The target is thiamine phosphate synthase from a Bacteroidota bacterium, possibly a single domain of it.

Target sequence: MRPYFEAMAVTPPHLEDLDRWTEQALRRGATALVLRLIHPPPLAKLWEWARRWVGVPWIAHARWATQCIGWGLHFPAPATPPGPKPDPSYLYGQSCHTPEEVRQAATWASYVWVGPFFPTPSHPGEQRFFPLEGLQELVQAYPALPVVAIGGLDTPERIQAVLQAGAKGFAAIRYFLG

Starting binder sequence: MTLQKRFIVSVKLVRAMVNGEDFKPEDYGMEDDVEEFEDLVDEFKEIVDKNKDIVIESMKRNGFKLKLN

Folding the sequences together gives this model.
Amino acid sequence: MRPYFEAMAVTPPHLEDLDRWTEQALRRGATALVLRLIHPPPLAKLWEWARRWVGVPWIAHARWATQCIGWGLHFPAPATPPGPKPDPSYLYGQSCHTPEEVRQAATWASYVWVGPFFPTPSHPGEQRFFPLEGLQELVQAYPALPVVAIGGLDTPERIQAVLQAGAKGFAAIRYFLG
Amino acid sequence: MTLQKRFIVSVKLVRAMVNGEDFKPEDYGMEDDVEEFEDLVDEFKEIVDKNKDIVIESMKRNGFKLKLN
Repeated sequence: MRPYFEAMAVTPPHLEDLDRWTEQALRRGATALVLRLIHPPPLAKLWEWARRWVGVPWIAHARWATQCIGWGLHFPAPATPPGPKPDPSYLYGQSCHTPEEVRQAATWASYVWVGPFFPTPSHPGEQRFFPLEGLQELVQAYPALPVVAIGGLDTPERIQAVLQAGAKGFAAIRYFLG
Repeated sequence: MTLQKRFIVSVKLVRAMVNGEDFKPEDYGMEDDVEEFEDLVDEFKEIVDKNKDIVIESMKRNGFKLKLN
């Protein structure tokens, strides 16, 4: 079984068909499904979806915690520590843009997203990217923390670059959209 | 109630429901918020009653030790 953090498929902000997105993400090798929709589906529809797609872990944006009981939770940057876990293995993820944010998250997070690494059509004006050398340094500093690369990872070549730099996995929106 | 407290209460409450255990507001620091606690109980009971097998699967994936077997 592949670790959940190897290939994390992230929803775009808006989707008309969550099931079609899920099928396509799994076909492209997703090891976890991260729901980060601006407008969550109704509660009943969310659990109908979960029932259909039990084969991989579900992770939700932390603001939806009470709708997604038992799911992993992903916290945006910057975040206050979530407090004690109900169980040490509970999945809490954190988005990080700087090494300082990783240092803070390392005290509580199960995994971190670090980025962005490459330009993306969603953010055409972005000029600051996390360097691949910095990724290697983070992984060396936190060998037990899954450091997951994110941001512009929409081609196999870009994904391979971050994995070769030591990332334990990657997270992407567009790669999983086909 | 803060998002973090609501999350912690929600997870512990659903775990108790799945395990068939009792739950009271004071066990969750909500003795001063009984109506809010009861609203949470109503919401989660509906979810658990309709989706127990899937909720159990999700909690097992997150490392919860459940008393079901």

All structures and binding outcomes described here are computed predictions; none has been measured.

## Variant 1: V11M

The first edit, V11M, lengthens a hydrophobic side chain in the binder's first helix. The starting design has no reliable modelled pose, so V11 has no known partners. Predicted affinity is maintained, and the starting design remains the current lead. The variant's placement is equally uncertain, leaving no contacts to interpret.

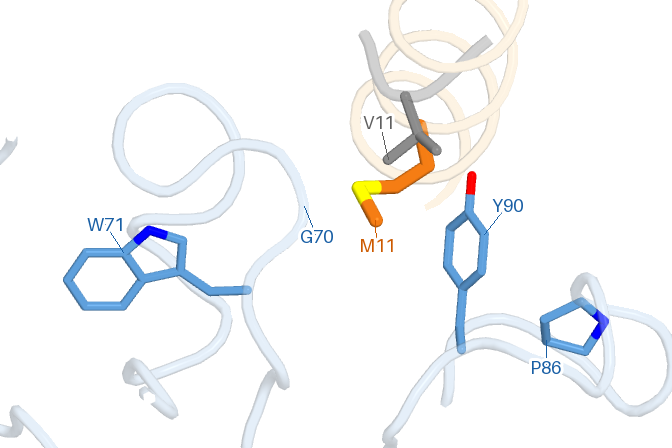
V11M near target G70, W71, P86 and Y90, with the old side chain gray, the new one orange and target residues blue. Each close-up shows one of several predicted models, with close polar atoms joined by dashes; only those that persist from model to model count as bonds in the text.

## Variant 2: I54Y

I54Y puts an aromatic ring in the binder's second helix, replacing an isoleucine with no assignable contacts. The predicted verdict is that binding worsens. The pose stays unresolved, so excess bulk is only a possible explanation.

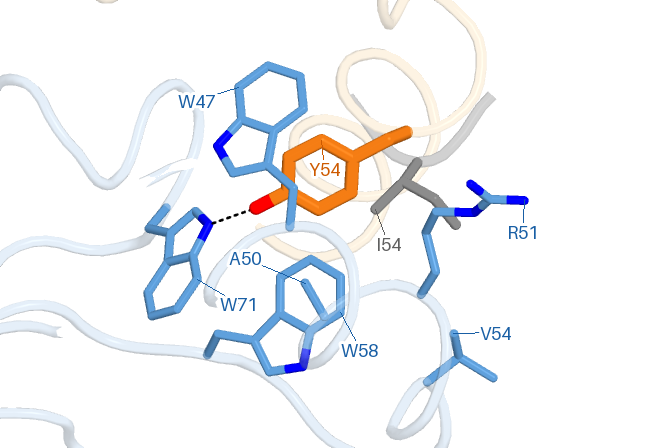
I54Y with target W47, A50, R51, V54, W58 and W71.

## Variant 3: I54V

I54V shortens the same isoleucine by one carbon. This edit increases the binder's predicted affinity and is carried forward. A credible pose emerges, with binder V54 against target W47, A50, R51 and W58. The site probably accommodates a small hydrophobic group more easily than isoleucine or tyrosine.

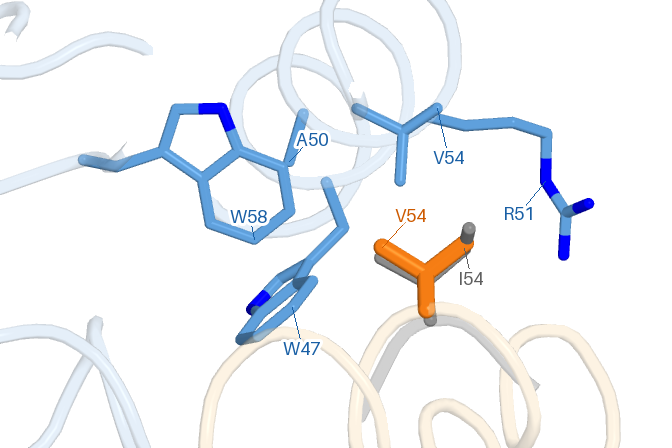
I54V with target W47, A50, R51, V54 and W58.

## Variant 4: V11F, M59K and N62R

This variant combines V11F, M59K and N62R. In the current lead, V11 rests on target I69 and P86, M59 grazes G70, and N62 lies against W71 while hydrogen bonding to the G70 backbone. The combination appears unfavorable to modelled binding, and the pose becomes uncertain again. Added bulk, added charge or loss of the backbone bond could be responsible, but the edits cannot be separated.

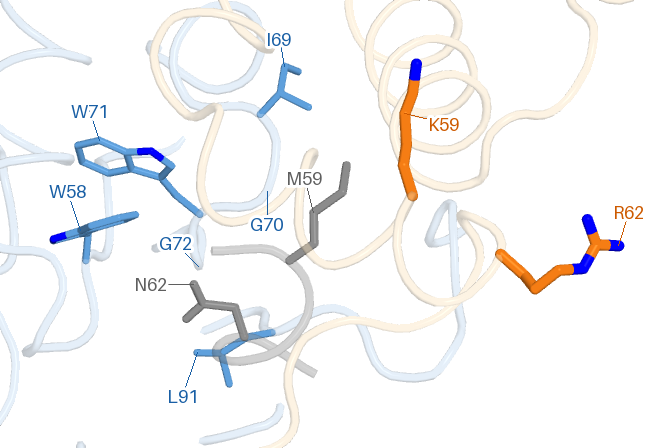
N62R and M59K laid onto the earlier design's pose, with target W58, I69, G70, W71, G72 and L91.

## Variant 5: V14T

V14T swaps a methyl for a hydroxyl in the first helix, where the valine touches target I69. Predicted affinity rises, making this variant the current lead. T14 keeps that contact, but its helix seems to resettle. Binder L3 gains target R63 and P76, and R6 bonds to the R63 backbone, while binder R6, F7 and S10 lose packing on target T66, A65 and I69, respectively. The benefit may lie in this shift.

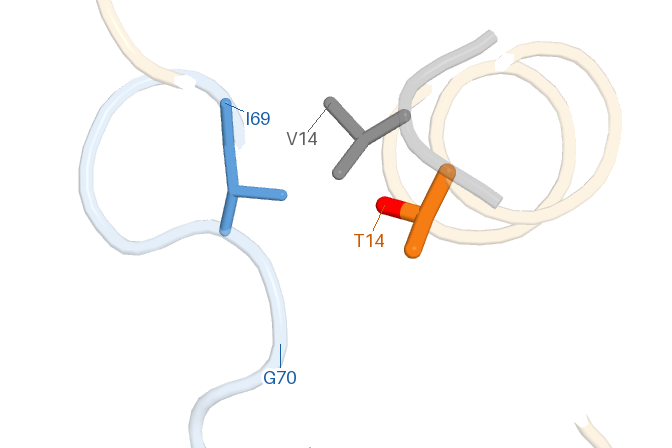
V14T with target I69 and G70.

## Variant 6: Q4N

Q4N shortens an amide side chain in the first helix that leans on target P82. Predicted binding holds steady, and the edit is not kept. N4 retains the contact and adds a hydrogen bond to the P82 backbone, while binder R15 loses its packing on target D87. These changes may offset each other.

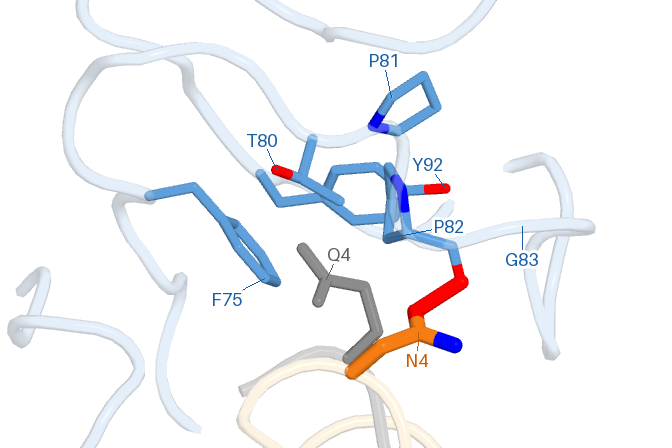
Q4N with target F75, T80, P81, P82, G83 and Y92.

## Variant 7: R61T

R61T replaces a second-helix arginine that hydrogen bonds to the backbone of target V54 and V56 and lies against P57 and W58. The edit decreases predicted affinity. Of these partners threonine keeps only P57, and binder R15 again loses target D87. Arginine's reach and multiple hydrogen bond donors probably suit the backbone carbonyls of this target loop.

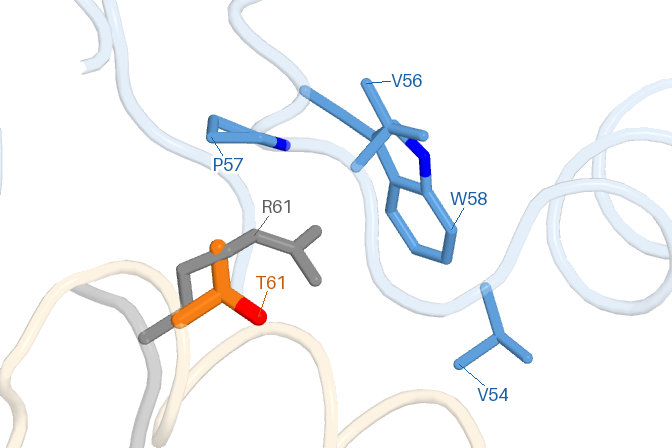
R61T with target V54, V56, P57 and W58.

## Variant 8: F7V, V11R and F64W

F7V and V11R alter the first helix, and F64W the loop after the second. F7 contacts target L73, F75, P86, Y90 and Y92, while V11 and F64 both touch Y90. Together the edits seem favorable to computed binding, and all three enter the current lead.

V7 retains L73, F75 and Y92. R11 lies along both tyrosines and hydrogen bonds to Y92, while W64 covers G70 and Y90 and makes a backbone-to-backbone bond with S89. Elsewhere, binder N51 gains a hydrogen bond to target R51. The smaller valine may make room for the arginine, though no single edit can be credited.

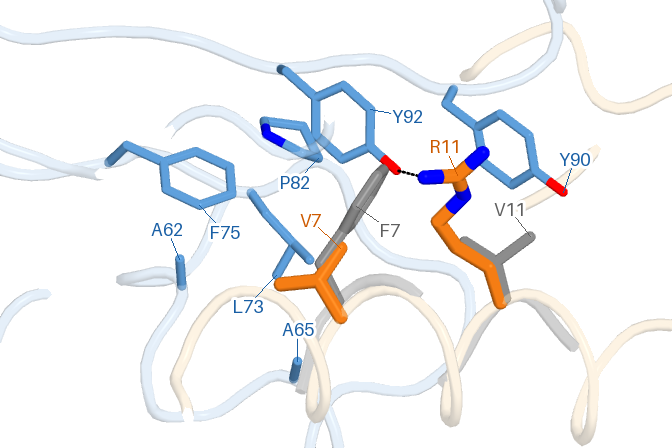
F7V and V11R with target A62, A65, L73, F75, P82, Y90 and Y92.

## Variant 9: R15F

R15F replaces a first-helix arginine that forms a salt bridge with target D87 and hydrogen bonds to S89 and Y90. Predicted affinity is about the same, and R15 stays. Phenylalanine finds no lasting partner, and binder R11 loses its bond to target Y92. These polar interactions may contribute little because water competes for them.

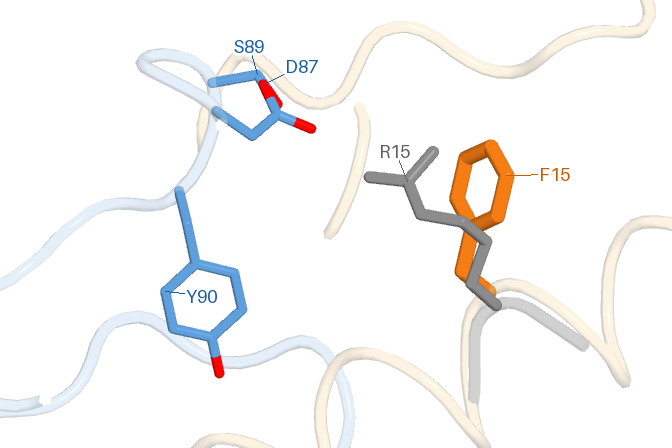
R15F with target D87, S89 and Y90.

## Variant 10: R11P, N51L and D53W

R11P, N51L and D53W span both helices. R11 engages target Y90 and Y92, N51 touches W47 and hydrogen bonds to R51, and D53 forms a salt bridge with R51. Predicted binding is far worse, and no dependable pose remains. Proline likely disrupts the first helix, while the other edits remove two polar partners of target R51; their separate effects are unknown.

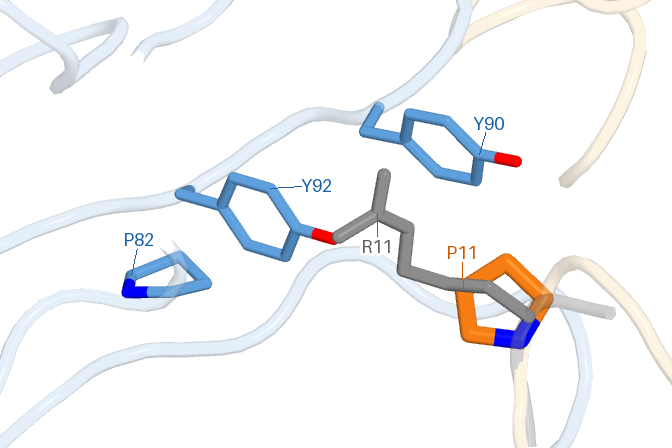
R11P laid onto the earlier design's pose, with target P82, Y90 and Y92.

## Variant 11: E43D

E43D shortens a second-helix glutamate that rests against target L43. The edit leaves predicted affinity essentially unaltered and is set aside. Aspartate makes no persistent target contact, suggesting that touching L43 is worth little by itself.

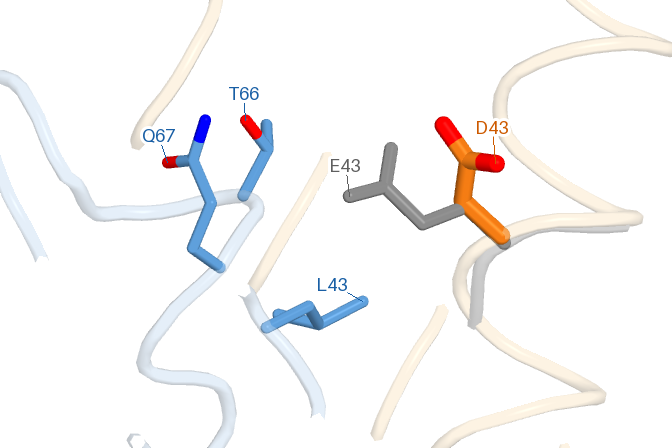
E43D with target L43, T66 and Q67.

## Variant 12: V55L

V55L enlarges a second-helix valine that sits against target W47 and I69. In the model, this edit appears unfavorable to binding. Leucine keeps only I69, and neighboring binder V54 also loses W47. The longer side chain probably prevents the helix from settling closely on the tryptophan.

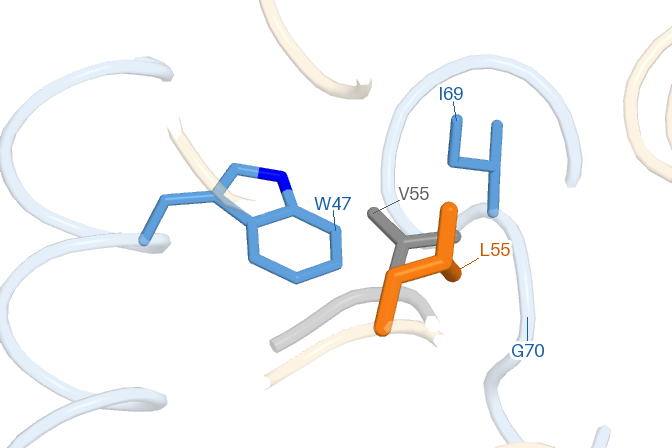
V55L with target W47, I69 and G70.

## Variant 13: F44Y

F44Y adds a hydroxyl to a second-helix ring that lies on target T66 and I69. Predicted affinity falls sharply. Tyrosine keeps both contacts, although binder R11 loses its bond to target Y92 and binder M59 leaves target G70. These modest changes do not explain so large a drop; the hydroxyl may be buried without a hydrogen bond partner.

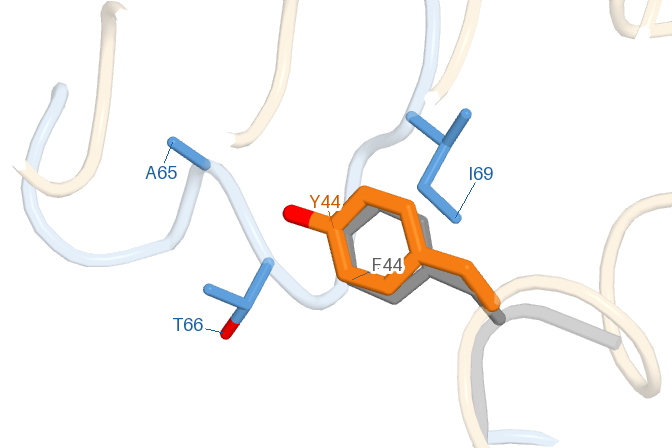
F44Y with target A65, T66 and I69.

## Variant 14: E43Q

E43Q neutralizes the glutamate beside target L43 while preserving its length. Predicted binding improves, and the variant becomes the current lead. Q43 keeps L43 and hydrogen bonds to the target T66 backbone, although binder R6 loses its bond to T66 and R15 its salt bridge with D87. Unlike glutamate or aspartate, the amide can donate to a backbone carbonyl, which plausibly explains the gain.

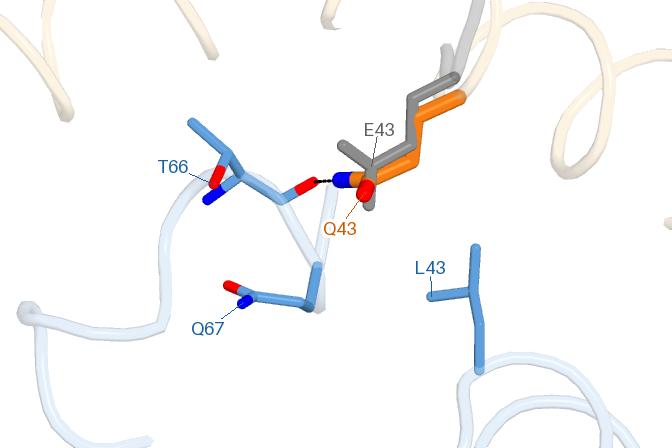
E43Q with target L43, T66 and Q67.

## Variant 15: S58N

S58N enlarges a second-helix serine that touches target W58 and hydrogen bonds to the G70 backbone. The edit lowers the binder's predicted affinity. Asparagine keeps W58 but bonds instead to the backbone of target V54 and V56. Among other shifts, binder V54 loses target W47 and A50. The larger residue seems to displace the helix, at a cost its new bonds do not repay.

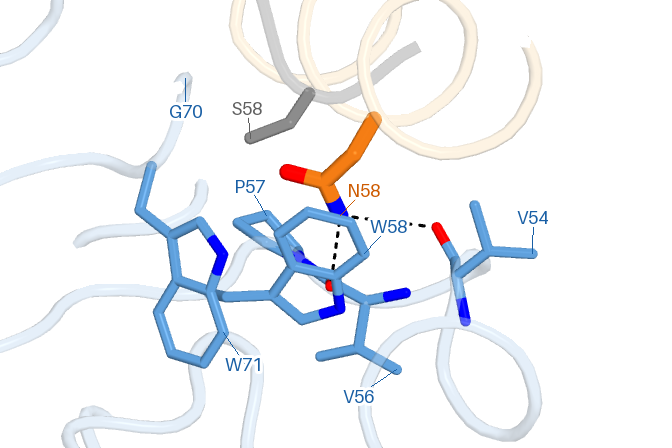
S58N with target V54, V56, P57, W58, G70 and W71.

## Variant 16: N51M

N51M replaces the second-helix asparagine that touches target W47 and hydrogen bonds to R51. The edit seems inconsequential for predicted binding and is not adopted. Methionine lies against W47, E48 and R51, while binder M59 loses target G70. Broader packing may compensate for the missing hydrogen bond.

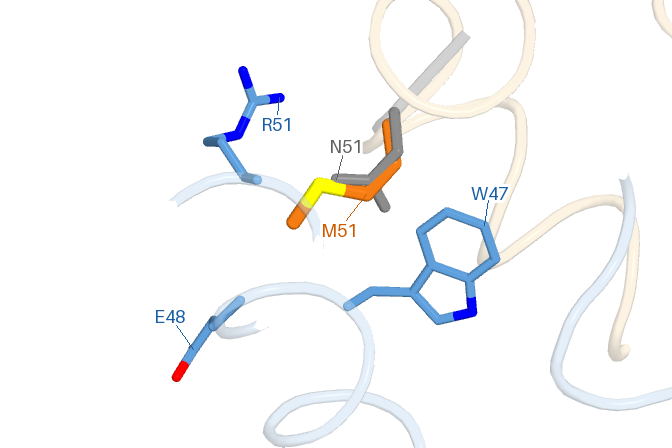
N51M with target W47, E48 and R51.

## Variant 17: Q4E

Q4E introduces a negative charge where the glutamine now rests on target P81 and P82. Predicted affinity is maintained, so the current lead stands. Glutamate only brushes target F75, P84 and K85, and binder M59 again loses target G70. As with Q4N, the result suggests a tolerant position at the interface's edge.

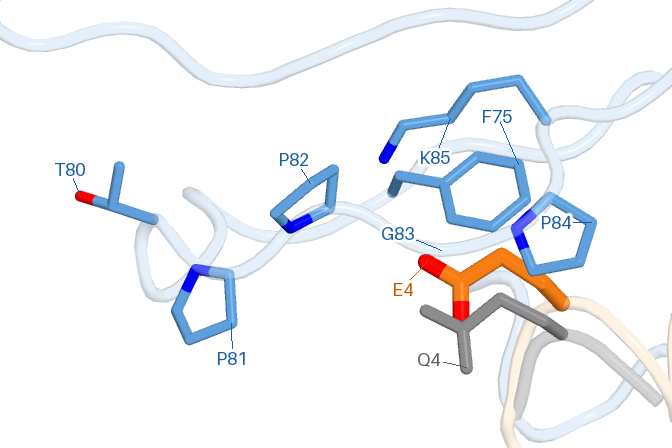
Q4E with target F75, T80, P81, P82, G83, P84 and K85.

## The resulting design and the target's preferences

The best design is variant 14, which carries F7V, V11R, V14T, E43Q, I54V and F64W. Its modelled interface is confident, and its predicted binding is far better than that of the starting design.

Final binder sequence: MTLQKRVIVSRKLTRAMVNGEDFKPEDYGMEDDVEEFEDLVDQFKEIVDKNKDVVIESMKRNGWKLKLN

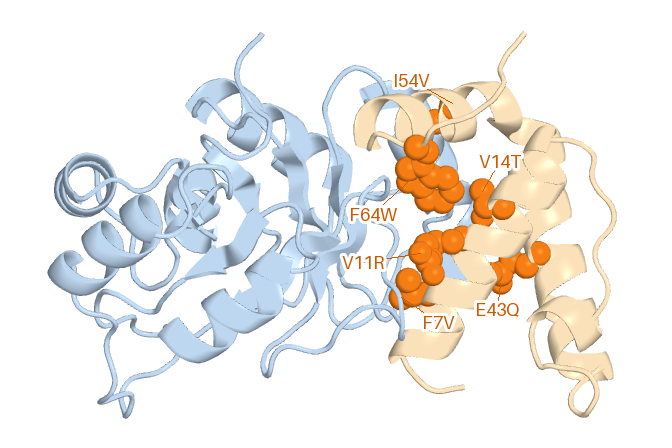
The final complex, with the target pale blue, the binder pale orange and side chains that differ from the start shown as orange spheres.

The predictions favor a closely fitted second helix across target W47, W58, T66 and I69. This means compact valines at binder positions 54 and 55, phenylalanine at 44 and a small serine at 58. They also favor hydrogen bond donors that reach the target backbone: binder Q43 to T66, S58 to G70, and R61 to target V54 and V56. Binder N62 also bonds to G70, though it was never changed alone.

Against target L73, F75, Y90 and Y92, the model favors binder V7, R11 and W64 as a set, and it prefers threonine to valine at 14, beside target I69. Positions 4, 15 and 51 tolerate the single edits tried. The predictions argue against extra bulk at 54, 55 or 58, a short side chain at 61, and especially tyrosine at 44. Proline within the first helix is also suspect, although it was tested only alongside other edits.